# Nanobody designs against a BrnT family toxin

Target, a BrnT family toxin from an Acidobacteriota bacterium: MFRWDESKREKVIAEHGVDFAGIEDVFDDPFGVYYDDFNHSGEEMRYAVIGKTARYGLVILIFSAQGEEIRFITARRAEKWMVKKYERQRKRY

Starting nanobody, numbered sequentially: QVQLVETGGGLVQAGGSLRLSCAASGNLLLILYMGWFRQAPGKQRELVAAISITGKTNYADSVKGRFTISRDNTKGSVYLQMNSLKPEDTAVYYCAARAISRSSSPELYWGRGTQVTVSS

Predicted starting complex, target first:
């Protein structure tokens, strides 16, 4: 189940041009590249995925997970170095 | 620890069918996708089929229409029905899962592999 804060969704659209509702398919990419985002030592672990979406091409999504719930934290289109990282990982398969 | 166990490989004549199974077990928080990769001798490991947490499927072009991936969420299992097998499908087939565990970042986990051999 995917969830997000609607006010944060609006901020991310305004700041990054990416709508959370348009990127759930990032998790359908079997070649997605994942990281811990442990920069916040808060109450829950954050993760990052760099993966393809139909609407925006390659994006980075920061999310958290608890049980079967995935909470979107922020997202943006992938930067050049992220694209290179994705392509290198993809070539291994 | 996350473990993936494959079953169902073997020898089959061209045109035949096999069904591969993979069960995930261990200390998991969430499975983001499961799927199958294969590697023939001297070749790079390649994606065959994957099914995501949303139930969306992805297939290699070479197997579309012949292979079907499915998932049993209650058992944490994934299946690959392989029909109309060709000698070119001969490979070791590996189950793979992208999963979040308590210990670290989402890991890509691999099974030990099962041999599929298609004779003409």
């Amino acid at each position: 189940m995917f969830r997000w804060d609607e006010s944060k969704r609006e901020k991310v659209i305004a700041e990054h041009g990416v709508d959370f509702a348009g990127i759930e398919d990032v998790f359908d990419d079997p070649f997605g590249v994942y990281y811990d985002d442990f920069n916040h030592s808060g109450e829950e672990m954050r993760y990052a995925v760099i993966g393809k979406t139909a609407r925006y091409g390659l994006v980075i999504l920061i999310f958290s997970a608890q049980g079967e719930e995935i909470r979107f934290i922020t997202a943006r289109r992938a930067e050049k170095w992220m694209v290179k990282k994705y392509e290198r990982q993809r070539k291994r398969y | 620890q996350v473990q993936l166990v494959e079953t169902g490989g073997g020898l089959v004549q061209a045109g035949g069918s096999l069904r591969l199974s993979c069960a995930a077990s261990g200390n998991l928080l969430l499975i983001l996708y499961m799927g199958w990769f294969r590697q023939a001798p001297g070749k790079q490991r390649e994606l065959v089929a994957a099914i995501s947490i949303t139930g969306k499927t992805n297939y290699a072009d070479s197997v579309k229409g012949r292979f079907t991936i499915s998932r049993d969420n209650t058992k944490g299992s994934v299946y690959l029905q392989m029909n109309s097998l060709k000698p070119e499908d001969t490979a070791v087939y590996y189950c793979a899962a992208r999963a979040i565990s308590r210990s670290s970042s989402p890991e890509l986990y691999w099974g030990r592999g099962t041999q599929v051999t298609v004779s003409s």

All structures and binding outcomes here are computed predictions, not experimental measurements.

## 1. Arg98Met

Arg98Met is predicted to weaken binding, so the starting nanobody remains the reference, the best design so far. In CDR3, Arg98 lies against target Tyr34 and hydrogen-bonds to the backbone of target Gly32. Methionine keeps the ring contact but has no side-chain donor, which may explain the loss.

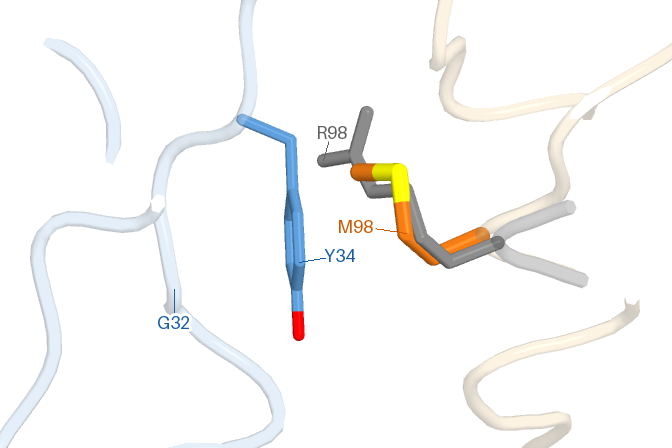
Arg98Met near target Gly32 and Tyr34, with the old side chain gray, the new one orange and target residues blue. Each close-up shows one of several predicted models, with close polar atoms joined by dashes; the discussion ignores those that don't recur across predictions.

## 2. Tyr33His/Ile53Phe/Arg98Asn/Ser105Arg

All told, this design is predicted to bind far more weakly. In CDR1, His33 shifts its hydrogen bond from the target's Pro30 backbone to its Phe27 backbone, while Phe53 in CDR2 settles against target Phe2 and Ile70. CDR3 loses its bonds to target Gly32 and Asp36, a plausible cost, though no mutation is isolated.

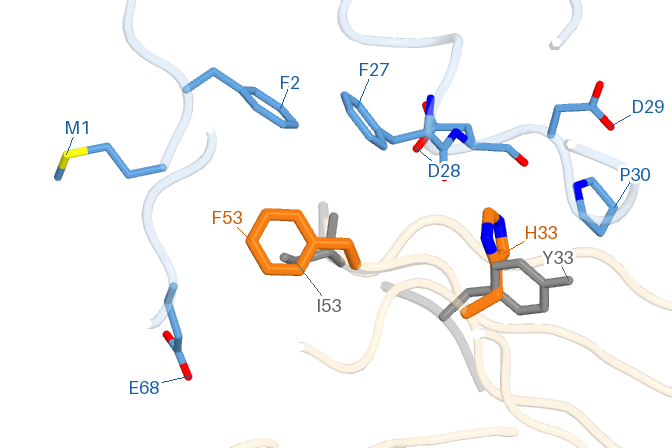
Tyr33His and Ile53Phe near target Phe2, Phe27, Asp28 and Pro30.

## 3. Leu30Gly/Arg98Phe

The predicted verdict on Leu30Gly/Arg98Phe is a greatly impaired binder. The model cannot place it reliably. Glycine removes the CDR1 side chain that meets target Ile70, and phenylalanine cannot supply arginine's bond to target Gly32. Either could be responsible.

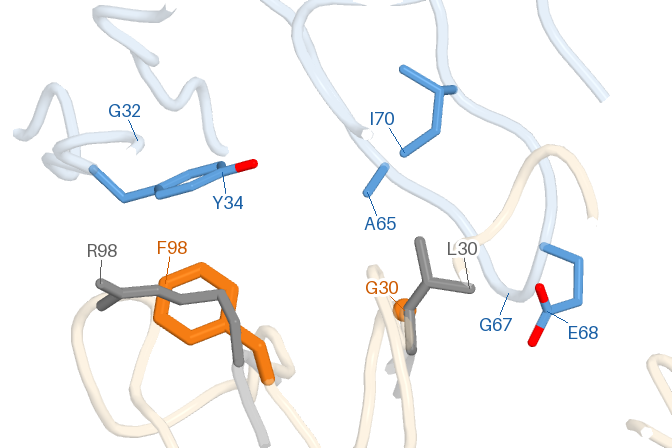
Leu30Gly and Arg98Phe near target Gly32, Tyr34 and Ile70.

## 4. Leu29Ala

Leu29Ala is predicted to strengthen binding, and this design becomes the reference. Both leucine and alanine at this CDR1 position only graze target Gly67, so the contacts do not explain the gain.

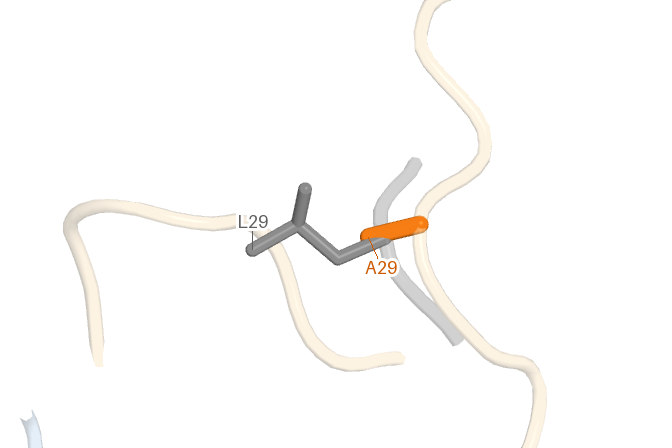
Leu29Ala, with no target residue close enough to draw.

## 5. Tyr33Trp/Ser105Thr

Overall, this design is expected to bind much as the reference does, and is not kept. Trp33 stays against target Pro30 but gives up tyrosine's hydrogen bond. Thr105 still bonds to target Asp36 and adds contact with target Tyr35. Neither change disturbs much of the interface.

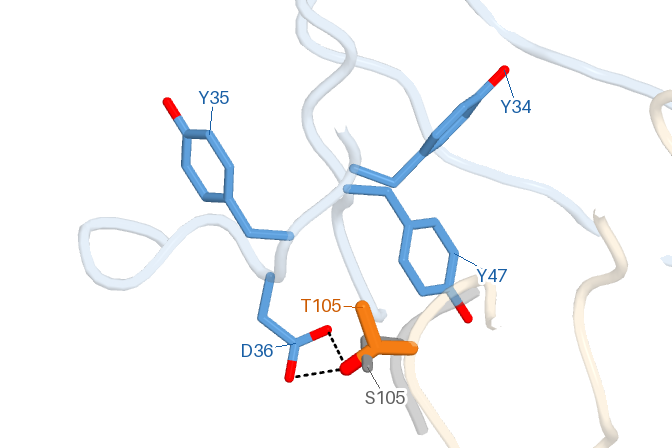
Ser105Thr near target Tyr35 and Asp36.

## 6. Arg98Glu/Pro106Arg

For Arg98Glu/Pro106Arg, the model's verdict is a severely impaired binder. The nanobody shifts on the target. Glu98 leaves target Tyr34, Arg106 abandons target Tyr34 and Tyr47 for the backbone of target Pro30 and Gly32, and binder Tyr33 loses its hold. These aromatic rings seem poorly served by the new pair of charged residues.

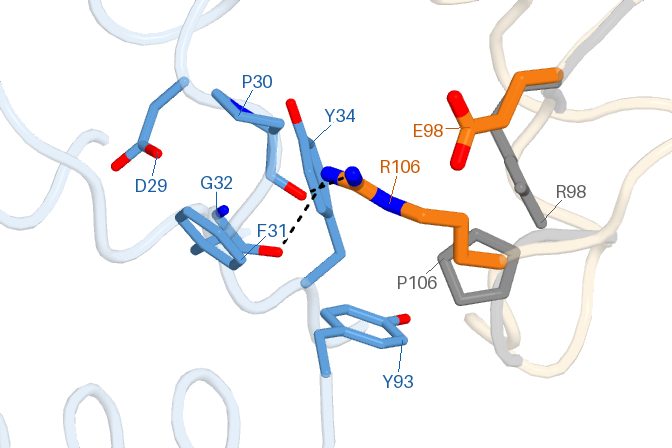
Arg98Glu and Pro106Arg near target Pro30, Gly32 and Tyr34, with the old binder laid onto the new pose.

## 7. Ser105Thr

Ser105Thr alone leaves predicted binding about unchanged, and serine stays. Serine bonds to target Asp36 through its backbone. Threonine also bonds to that residue and, with its extra methyl group, fits more closely against target Tyr35 and Asp36, to no evident benefit.

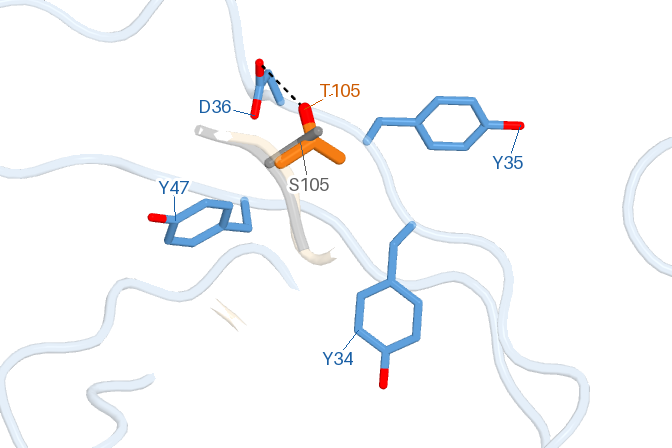
Ser105Thr beside target Tyr34, Tyr35, Asp36 and Tyr47.

## 8. Ser52Lys/Ile53Ser

On balance, this CDR2 design is predicted to bind much more weakly. Its placement is uncertain. In the reference, Ser52 hydrogen-bonds to target Asp28 and Ile53 touches target Met1. Lysine complements the aspartate's charge but may be too long, while serine at 53 sacrifices hydrophobic surface.

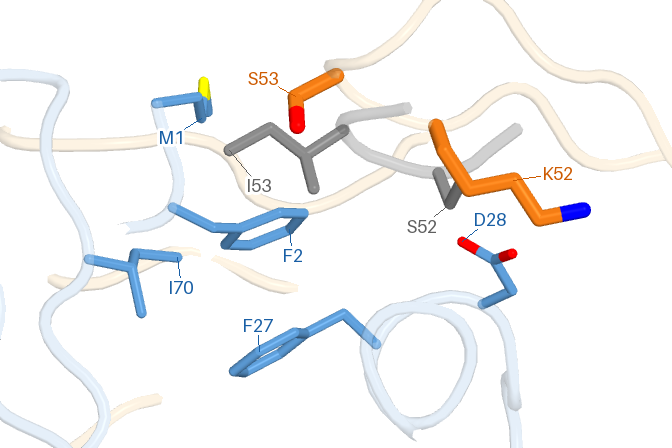
Ser52Lys and Ile53Ser near target Met1, Phe2 and Asp28.

## 9. Leu30Ala/Ser52Gln/Thr54Val/Leu108Phe

The computed verdict here is a greatly impaired binder. No dependable complex emerges. The mutations remove the hydroxyls of Ser52 and Thr54, both partners of target Asp28, shorten the side chain facing target Ile70, and enlarge one that grazes target Tyr93. The lost hydrogen bonds are plausible but unproven causes.

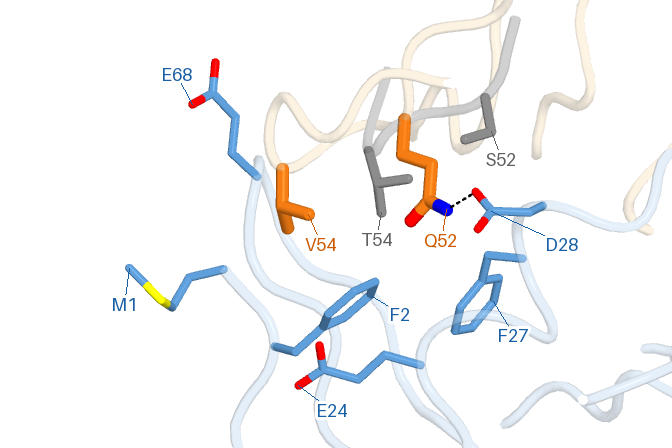
Ser52Gln and Thr54Val near target Phe2 and Asp28.

## 10. Arg98Met/Ser105Met

Arg98Met/Ser105Met sharply weakens predicted binding. The model finds no convincing arrangement. In the reference, Arg98 rests against target Tyr34 and Ser105 bonds to target Asp36. Arg98Met alone cost less in the starting nanobody, so a long side chain at 105 may add to the harm.

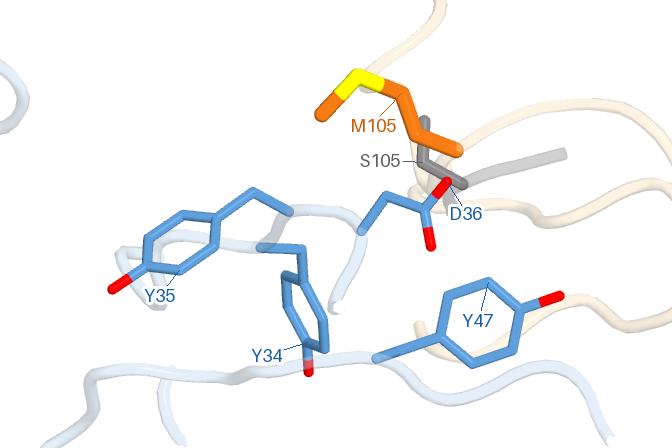
Ser105Met near target Tyr35 and Asp36.

## 11. Lys56Tyr/Arg98Ser/Arg102Trp/Ser103Asp

Taken together, these mutations give a design predicted to bind far more weakly. Its position on the target is unresolved. Lys56 in CDR2 normally meets target Asp28, while Arg102 and Ser103 in CDR3 have no lasting partner. Serine at 98 may be too short to cover target Tyr34, but its share is unknown.

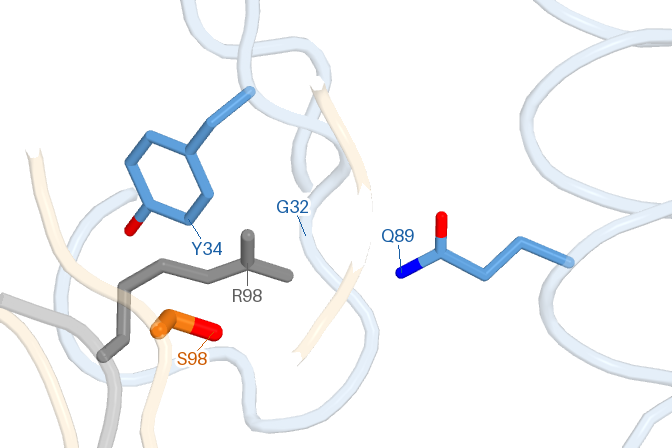
Arg98Ser near target Gly32 and Tyr34.

## 12. Tyr33Trp

Tyr33Trp alone is judged a roughly equivalent binder by the model, and is not adopted. Tryptophan covers target Pro30 without tyrosine's backbone bond, while framework Phe37 reaches target Phe31 and binder Leu108 reaches target Tyr93. That bond appears dispensable when a large ring remains against the proline.

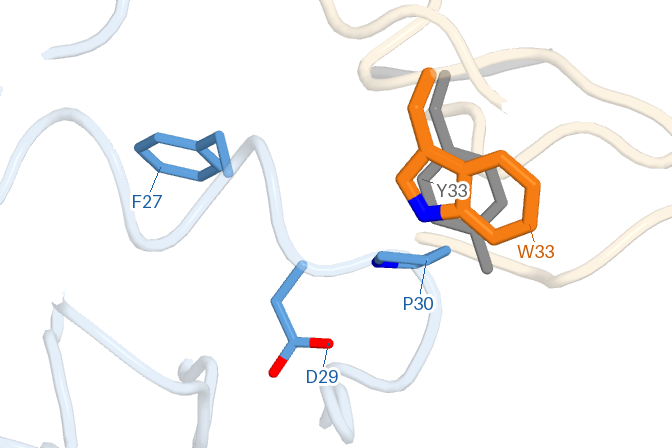
Tyr33Trp near target Phe27, Asp29 and Pro30.

## 13. Arg98Met/Pro106Val

Arg98Met/Pro106Val leaves predicted binding essentially unchanged, so the reference stands. Met98 still touches target Tyr34. Val106 keeps proline's contacts with target Tyr34 and Tyr47, extends to target Tyr35 and Asp36, and gains a backbone bond to that aspartate. Unlike proline, valine has a backbone NH to donate. This may offset the methionine's earlier cost, although Thr54 loses its bond to target Asp28.

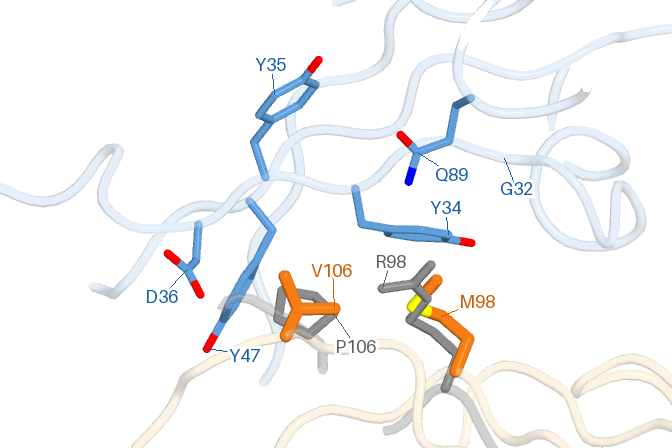
Arg98Met and Pro106Val near target Tyr34, Asp36 and Tyr47.

## 14. Leu30Val/Arg98Leu/Ser104Asn/Pro106Arg

All told, this design is expected to bind much more weakly. It cannot be positioned with confidence. Leu30 shrinks opposite target Ile70, peripheral Ser104 grows, and both Arg98 and Pro106 are replaced beside target Tyr34. As in design 6, arginine may fit poorly at 106, but it is never tested alone.

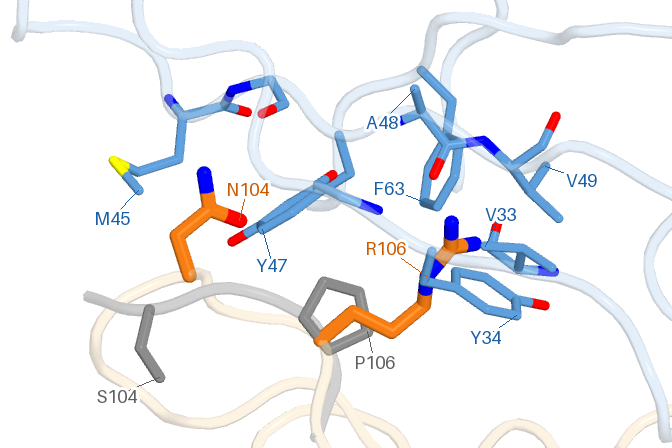
Pro106Arg and Ser104Asn near target Tyr34, Met45 and Tyr47, with the variant laid onto the earlier design's pose.

## 15. Lys56Tyr/Ser101Thr/Ser104Asp/Pro106Val

The predicted verdict is a greatly improved binder, and all four mutations enter the reference. Tyr56 retains contact with target Asp28, and Thr101 has no steady partner. Where serine only skimmed the surface, Asp104 meets target Met45 and bonds through its backbone to target Tyr47. Val106 repeats the contacts of design 13, including the bond to target Asp36. A better-seated CDR3 is a likely explanation, though the credit cannot be divided.

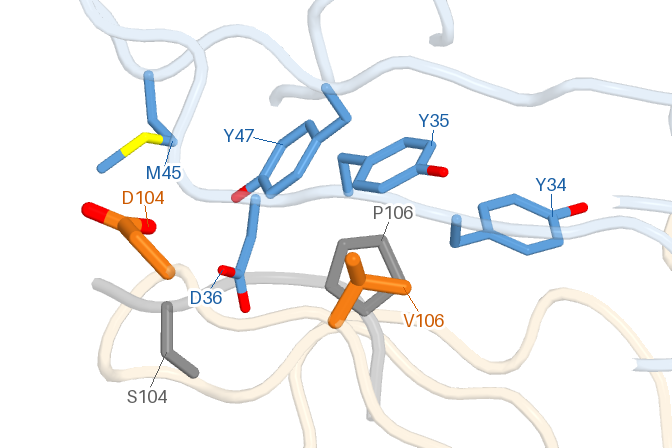
Ser104Asp and Pro106Val near target Tyr34, Asp36, Met45 and Tyr47.

## 16. Leu30Ser/Asp104Ala

Leu30Ser/Asp104Ala is predicted to weaken binding, and is dropped. Ala104 preserves the contact with target Met45 and the backbone bond to target Tyr47, so neither needs a carboxylate. Ser30 trades leucine's contacts with target Glu68 and Ile70 for a bond to the target's Gly67 backbone, and binder Leu32 leaves target Phe27. This suggests, without proving, that the cost lies in CDR1.

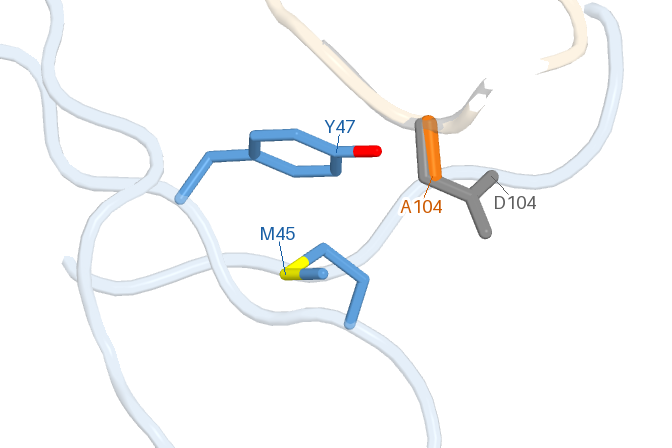
Asp104Ala near target Met45 and Tyr47.

## 17. Tyr33Trp/Tyr56Asn

Overall, this design is predicted to bind more strongly, and it becomes the reference. Asn56 adds a hydrogen bond to target Asp28, a natural partner for its amide. Trp33 again covers target Pro30 without bonding to it. Binder Ile53 closes onto target Phe2 and Phe27, while binder Asn58 loses its contacts. Tyr33Trp was neutral earlier, which points toward Asn56, though the two may cooperate.

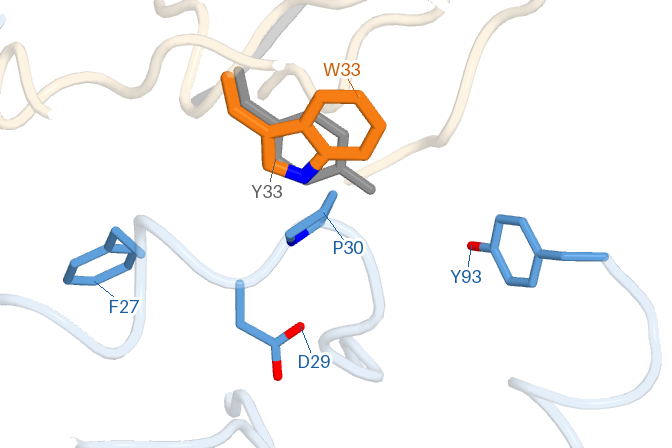
Tyr33Trp near target Phe27, Asp29 and Pro30.

## The final design

Design 17 is the best overall, with a confidently modelled interface and far stronger predicted binding than the start. It carries Leu29Ala/Tyr33Trp/Lys56Asn/Ser101Thr/Ser104Asp/Pro106Val.

Final sequence: QVQLVETGGGLVQAGGSLRLSCAASGNLALILWMGWFRQAPGKQRELVAAISITGNTNYADSVKGRFTISRDNTKGSVYLQMNSLKPEDTAVYYCAARAITRSDSVELYWGRGTQVTVSS

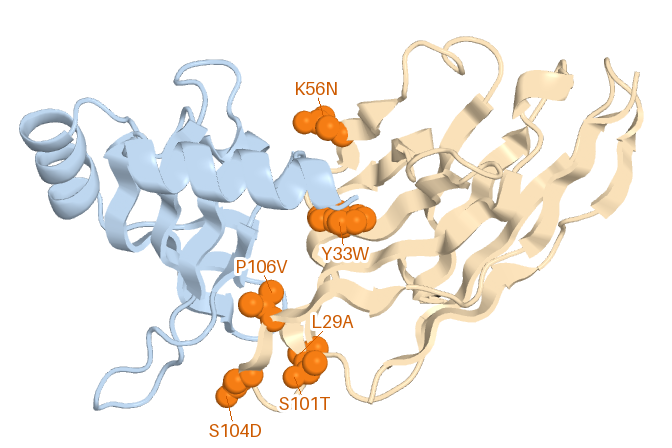
The final complex, with the target pale blue, the binder pale orange and side chains that differ from the start as orange spheres.

## What this target wants

The predictions favor small polar side chains around target Asp28, supplied by binder Ser52, Thr54 and Asn56. Nearby they favor hydrophobic cover: Leu30 against target Ile70, Leu32 and Ile53 against target Phe27, and tyrosine or tryptophan at 33 over target Pro30. Framework Phe37, Leu47 and Trp110, with CDR3 Leu108, cover target Phe31 and Tyr93.

In CDR3, they favor Arg98 beside target Tyr34 and Gly32, serine or threonine at 105, and compact Val106 against target Tyr34 and Tyr47, with backbone bonds from positions 104 and 106. Binder Glu107 sits near the like charge of target Asp36, but changing it is untested.

The predictions argue against replacing Arg98 and, on the weaker evidence of combined mutations, against shrinking Leu30 or placing long side chains at 52, 105 or 106.